# Fitting a nanobody to a DUF2141 domain-containing protein

The target, a DUF2141 domain-containing protein: MSLFCKVLAMTLMTAVALPATANAGAPIEARIVDLPSDDGNVFIMLCTREAYEKNIRDCMRAKIAPSGRSATHVFEDVAPGEYIIQAIHDANGNGKMDSKWYGKPKEAYGMSTNPEPRIGRPKFDDGVFQHGEEMQTFELVMRGGKRK

The starting nanobody: QVQLQESGGGLVQAGGSLRLSCAASGGTSSINEMGWFRQAPGKEREFVAASNLRSGRTYYADSVRGRFTISRDNAKNTVYLEMNSLKPEDTAVYYCAATPFELSDVSLTGLWDFWGQGTQVTVSS

Modelled complex:
Amino acid sequence: MSLFCKVLAMTLMTAVALPATANAGAPIEARIVDLPSDDGNVFIMLCTREAYEKNIRDCMRAKIAPSGRSATHVFEDVAPGEYIIQAIHDANGNGKMDSKWYGKPKEAYGMSTNPEPRIGRPKFDDGVFQHGEEMQTFELVMRGGKRK
Amino acid sequence: QVQLQESGGGLVQAGGSLRLSCAASGGTSSINEMGWFRQAPGKEREFVAASNLRSGRTYYADSVRGRFTISRDNAKNTVYLEMNSLKPEDTAVYYCAATPFELSDVSLTGLWDFWGQGTQVTVSS
């Protein structure tokens, strides 16, 4: 599963002449893999630069019960622009999702483009991708957390 | 703290219709999904319908698809459940639920963060 992050940008598809339904935004599918366990929940956020840098509560946010050490969510109607996807595995089920998740090595995390880990909070540009008018799929390979 | 208030329950004859309302207050700008569950006596609470308030996508349990319609009025922070072609098996307490998240599985009660007190719907034969 190695071909996910390069769709689009340059070869936007023409809308076929359907009379009613050109959507303003296309879906983004986030596929979370390699979770340490199926315990608790996975939180996924899909953020613009502004939301990521100013208030992650403004991101589109999902909560998923994992299965098969994986989790998947589809964000519908996502406007074109630049985004990052980040995921955290809340294995103990305390329900928290905050800006300090990156400093907790006990919780598994993932990020779009699967960049090499860094010290400190990841920057928006570390995982940034462009979203156009076609559906995209991203696979986030989770790292860290207590493996069972 | 988000609070949910259901209304519109009551007694109706089989084949009839009811419209339930759920008004949200307190911190509502963060709510992203709202939905309905129901619980008949002696049974577990079960999913009925949900709406993603951002995208407008709706979800229905198979037992109500085609008969029930969830809709929303974002200006009033309210969702509605229009129930048509009611059957005695639709008799239950109906609960509104809400969450600030998009859920991958709206049918799981444990993923929903806020719950109403419930409103009784009774369908007579």

Residues are numbered sequentially along each chain, not by an antibody scheme. The site centres on the target's strand residues M60 to I64 and T72 to F75, with F43, helix residue R57 and the acidic loop residues E76 and D77 nearby. The nanobody's CDR3 pairs backbone to backbone with target R61 and K63, while CDR2 reaches target E76. Both chains have an R57, so watch whose is meant.

All structures and outcomes here come from computation, not from experiment. Each variant is made from the best design so far, the baseline, and compared with it. Mutations are always in the nanobody.

## Variant 1

In CDR3, L103 grazes target K63 and H73, while S104 pairs with the K63 backbone and rests against I64. What does L103P + S104R do?

It is predicted to bind far more weakly, and no reliable pose emerges. Proline may distort the paired backbone, or arginine may crowd the site.

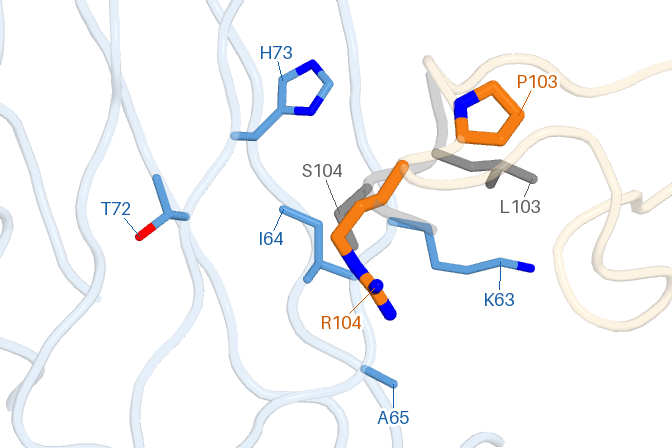
L103P + S104R near target K63, I64 and H73, with old side chains gray, new ones orange and target residues blue. Each close-up shows one of several predicted models, with close polar atoms joined by dashes; the text follows the consensus of the predictions, so the two can differ.

## Variant 2

E102 pairs with the backbone of target R61 and K63, touches A62 and hydrogen-bonds to H73. D113 forms a salt bridge with target K63, which L103 grazes. How does E102T + L103I + D113N fare?

We expect a much weaker binder. Its placement is uncertain, but removing two negative charges beside a basic strand is a plausible cause.

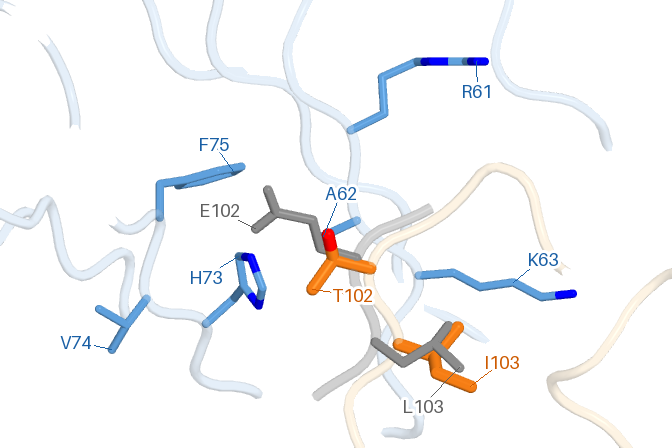
E102T + L103I beside target R61, K63 and H73.

## Variant 3

The nanobody's R57 forms a salt bridge with target E76, and E102 bonds to target R61, K63 and H73. What about R57P + E102Q?

This variant is inferior by the score. Q102 keeps those bonds and adds packing against target H73 and F75. However, P57 makes no lasting contact, and the nanobody's R54 lets go of target M60 and E76, so the cost probably lies in CDR2.

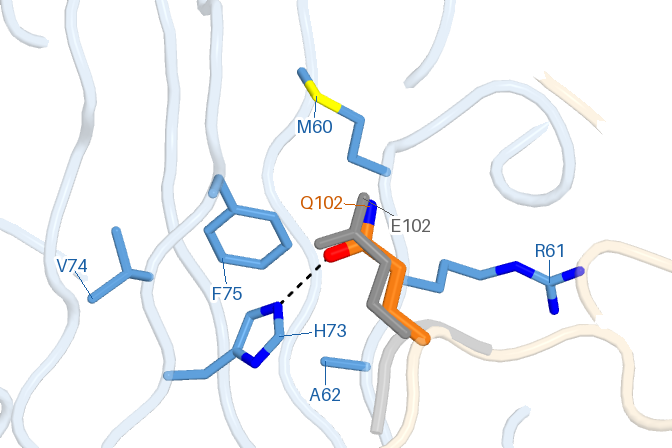
E102Q among target A62, H73 and F75.

## Variant 4

P100 brushes target R61, E102 lies along that strand, and L111 both touches target K63 and bonds to it through its backbone. What follows from P100Y + E102F + L111G?

The combination is predicted to be very harmful, leaving no dependable pose. Two new rings may fit poorly, and glycine removes a side chain that covered target K63.

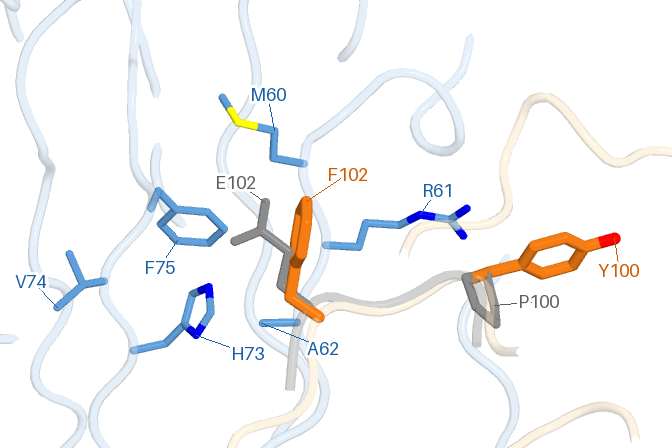
P100Y + E102F near target M60, R61 and H73.

## Variant 5

F101 lies against target F43, R61, A62 and K63, and D113 pairs with that lysine's charge. Where does F101E + D113M land?

By the score it is far inferior, with no trustworthy placement. It probably suffers from putting a charge on a packing surface while deleting a salt bridge.

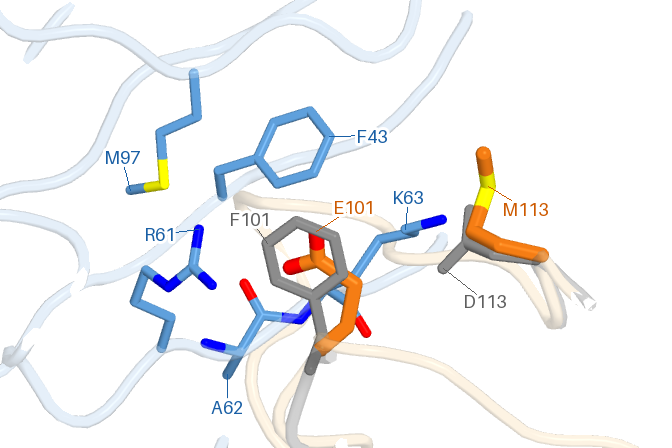
F101E + D113M, overlaid on the baseline pose, with target F43, R61 and K63.

## Variant 6

Suppose we make E102F + L108G, where E102 bonds to target R61, K63 and H73, and L108 skims target A65. What happens?

Predicted binding is far weaker. F102 keeps the backbone pairing and meets target M60 and A62, while G108 has no stable partner. The hydrogen bond to target H73 disappears, as does the one from R54 to target E76, suggesting that extra packing cannot replace these polar contacts.

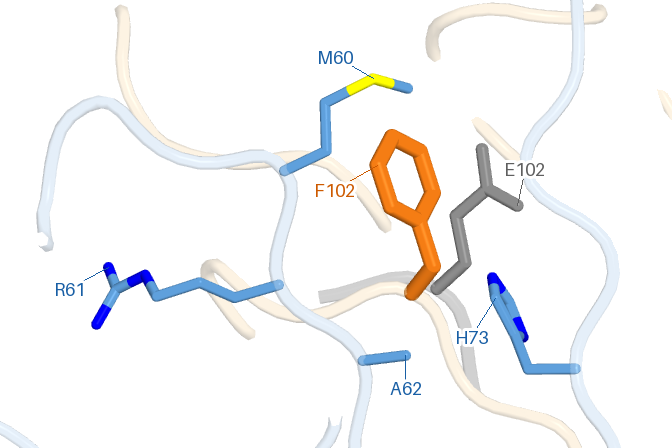
E102F with target M60, A62 and H73, the baseline nanobody overlaid on the new pose.

## Variant 7

In CDR2, R54 touches target M60 and bonds to the E76 backbone, while the nanobody's R57 pairs with that glutamate's charge. What does R54N + R57Y bring?

It is expected to be a far weaker binder. Neither new residue holds a steady contact, which suggests that the acidic loop favors long, positive side chains.

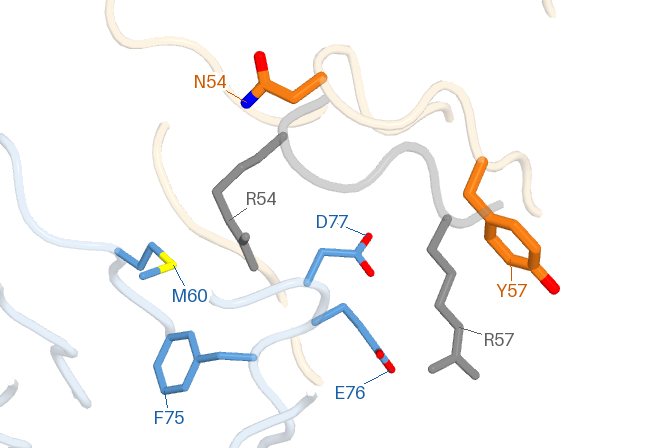
R54N + R57Y facing target M60, E76 and D77.

## Variant 8

F101 and E102 run along target R61 to K63, with L103 lightly touching the lysine. How would you rank F101Y + E102V + L103D?

It is far inferior by the score. Without a credible pose, the contacts cannot tell us which mutation is responsible.

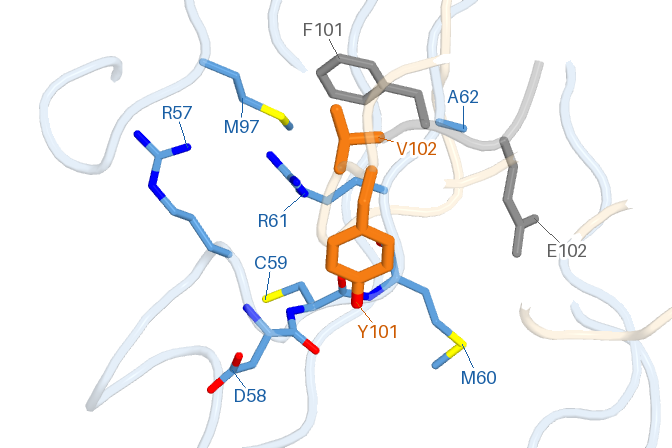
F101Y + E102V, overlaid on the baseline pose, near target M60, R61 and A62.

## Variant 9

F101 covers target F43 and R61 to K63, and L103 grazes target K63 and H73. What if both become isoleucine, in F101I + L103I?

The variant is predicted to bind more weakly. I101 keeps the same partners and I103 settles against target K63, so the contacts do not explain the decline. Perhaps a flat ring fills this surface better.

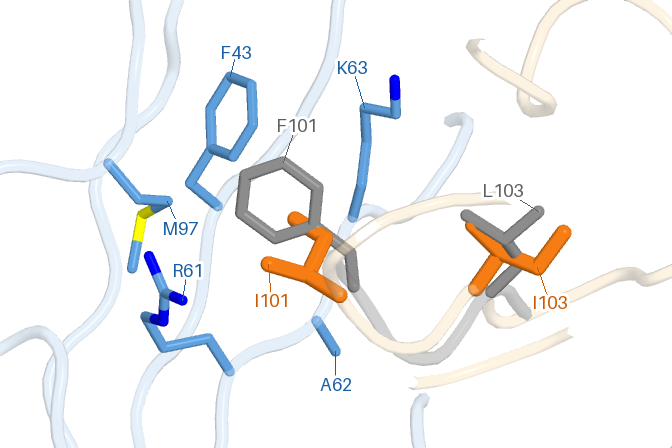
F101I + L103I against target F43, R61 and K63.

## Variant 10

R54 holds target M60 and E76, S55 just reaches target E76 and D77, and L111 leans on target K63. What is the effect of R54K + S55H + L111V?

Together they are predicted to be harmful. K54 loses arginine's contacts, and H55 only brushes target E76. V111 keeps its backbone bond to target K63 but not the packing, and S104 loses its pairing there. Shorter reach at 54 and 111 may be the problem.

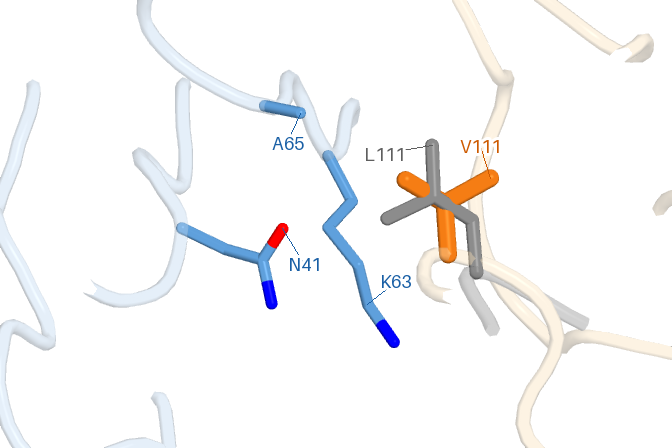
L111V beside target N41, K63 and A65.

## Variant 11

P100 sits at the edge of target R61, and D113 makes its salt bridge with target K63. How does P100Q + D113Y compare?

A much weaker binder is expected, and its pose is unresolved. Losing the charge partner of target K63 is a likely contributor.

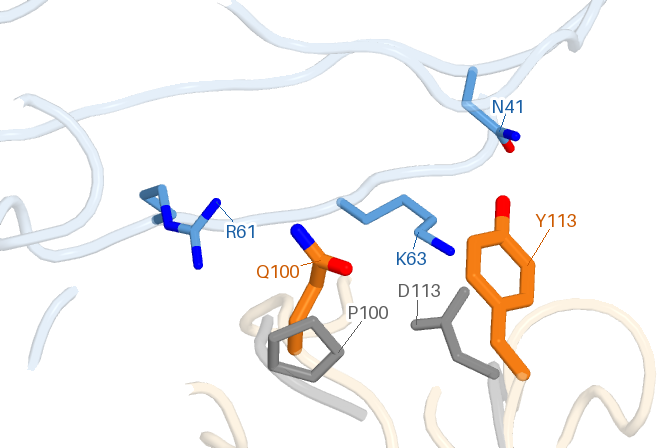
P100Q + D113Y, overlaid on the baseline pose, with target N41, R61 and K63.

## Variant 12

Recall that E102 pairs with the backbone of target R61 and K63, while L103 makes only glancing contact. What would E102P + L103I do?

The pair is predicted to be strongly harmful, with no convincing pose. Proline has no amide hydrogen to donate, so it probably breaks the strand pairing.

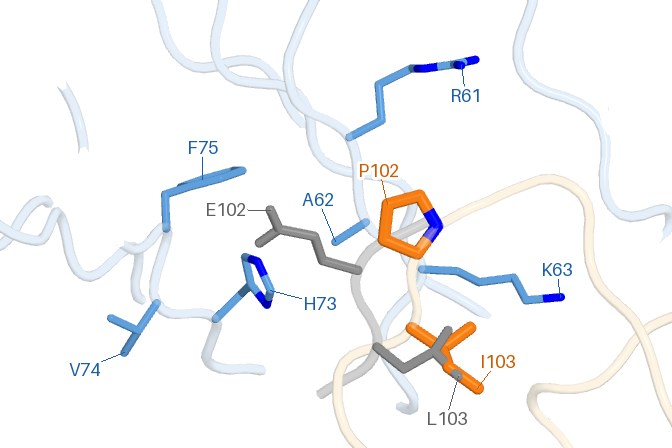
E102P + L103I along target R61, A62 and K63.

## Variant 13

R54 contacts target M60 and E76, F101 covers the patch around target F43, and L111 touches target K63. What comes of R54F + F101P + L111V?

It is predicted to bind much more weakly and cannot be placed reliably. Three contact points change at once, and proline may also bend the paired segment.

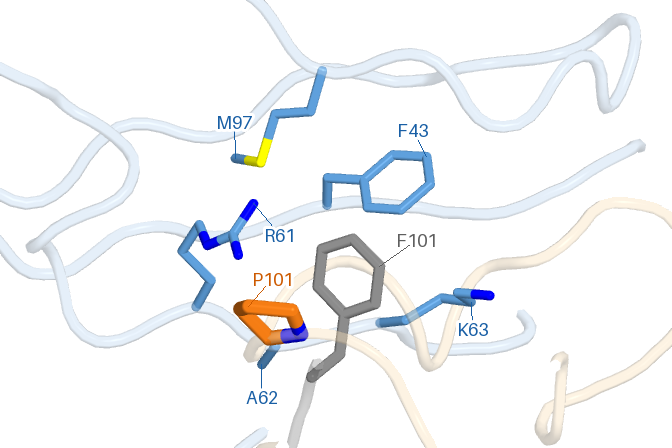
F101P, overlaid on the baseline pose, near target F43, R61 and K63.

## Variant 14

S55 skims the target's acidic loop, S104 meets target K63 and I64, and D113 balances that lysine. How does S55H + S104V + D113N turn out?

It is far inferior by the score, with no settled pose. The missing charge at 113 is again a suspect, though a branched valine at 104 could also interfere.

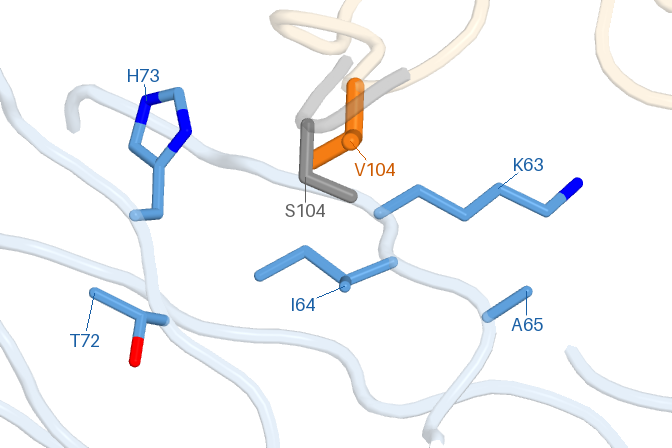
S104V near target I64, T72 and H73.

## Variant 15

R54 reaches target M60 and E76, while F101 and E102 hold target R61 to K63. What should we expect from R54T + F101E + E102L?

The prediction is far weaker binding, without a clear pose. Swapping the nonpolar and acidic character of 101 and 102 may mismatch both, and threonine lacks arginine's reach.

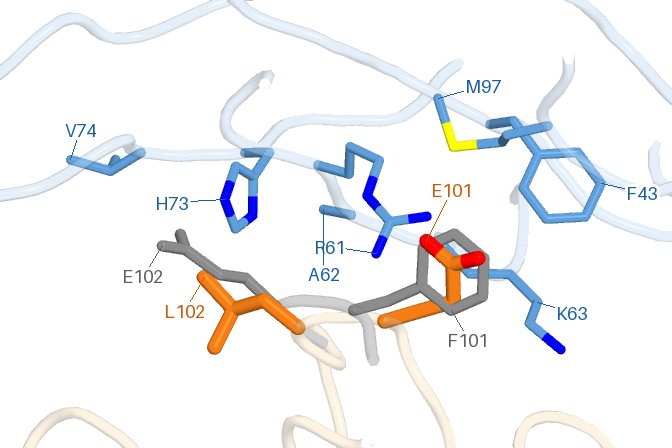
F101E + E102L with target F43, R61, K63 and H73.

## Variant 16

P100 brushes target R61, L108 skims target A65, and G110 has no regular partner. What does P100E + L108T + G110D do?

It is predicted to bind more tightly, and all three mutations enter the baseline. E100 lightly touches target R57 and R61, while T108 and D110 make no lasting contact. L103 now packs against target K63, and S104 trades its pairing there for hydrogen bonds to target H73 and the T72 backbone. Added negative charge near a basic surface may help, but no mutation can be credited alone.

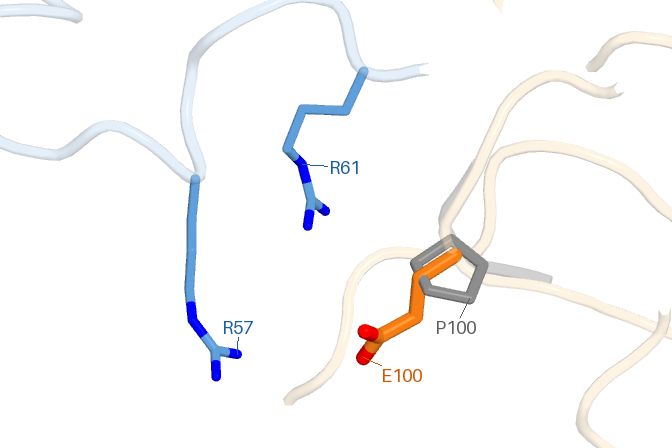
P100E facing target R57 and R61.

## Variant 17

S30 in CDR1 grazes target R61, the nanobody's R57 pairs with target E76, and F101 covers the target's F43 patch. Where does S30E + R57S + F101N stand?

Against the new baseline it is far inferior by the score, and its placement is doubtful. Giving up both a salt bridge and aromatic packing probably outweighs any attraction from E30.

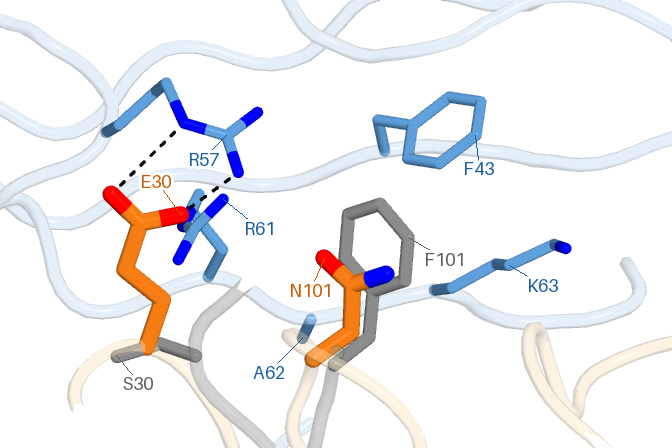
S30E + F101N near target F43, R57 and R61.

## Variant 18

S29 has no steady partner, and S55 just reaches target E76 and D77. What happens with S29Q + S55H?

This variant is expected to be a stronger binder and becomes the baseline. Q29 brushes target R57, and H55 packs against target E76 and D77. Target D77 also gains a backbone hydrogen bond from R54 and a salt bridge from the nanobody's R57, although E102 loses packing with target F75.

A fuller grip on the acidic loop is the likely reason. S55H also appears in two inferior variants, where its companions may have masked a benefit, but it is never tested alone.

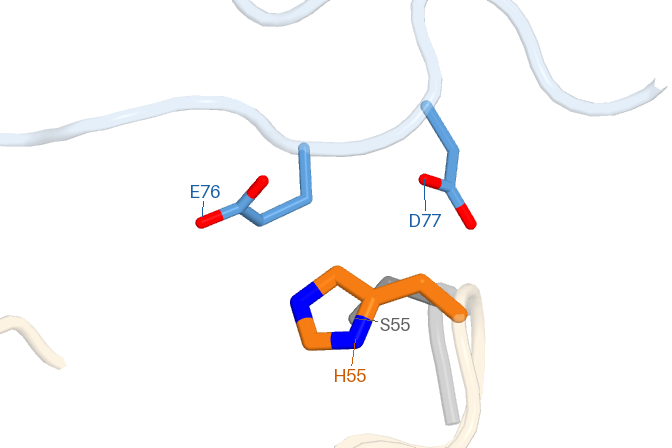
S55H beside target E76 and D77.

## What does this target want?

The best design carries S29Q + S55H + P100E + L108T + G110D. It has a confidently modelled interface and is predicted to bind far more tightly than the start.

Its sequence: QVQLQESGGGLVQAGGSLRLSCAASGGTQSINEMGWFRQAPGKEREFVAASNLRHGRTYYADSVRGRFTISRDNAKNTVYLEMNSLKPEDTAVYYCAATEFELSDVSTTDLWDFWGQGTQVTVSS

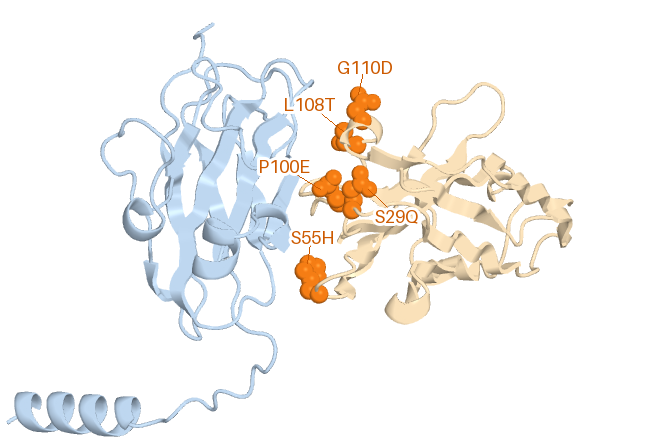
The final complex, with the target pale blue, the nanobody pale orange and the mutated side chains as orange spheres.

The predictions favor a CDR3 that pairs with the target's R61 to K63 strand. Aromatic F101 covers the target's F43 patch, while E102 supplies the backbone pairing and, with small, polar S104, hydrogen-bonds to target H73. Target K63 is best served by leucines at 103 and 111 and an acid at 113. In the final model, E100 also forms salt bridges with target R57 and R61.

In CDR2 they favor the opposite charge, with arginines at 54 and 57 and a histidine at 55 engaging target E76 and D77.

They disfavor proline at 101 to 103, losing the ring at 101, nonpolar residues at 102, neutralizing 113 and removing the CDR2 arginines. Because every variant combines mutations, these preferences are inferences. The predicted gains come from keeping the central side chains and changing positions at the rim of the interface.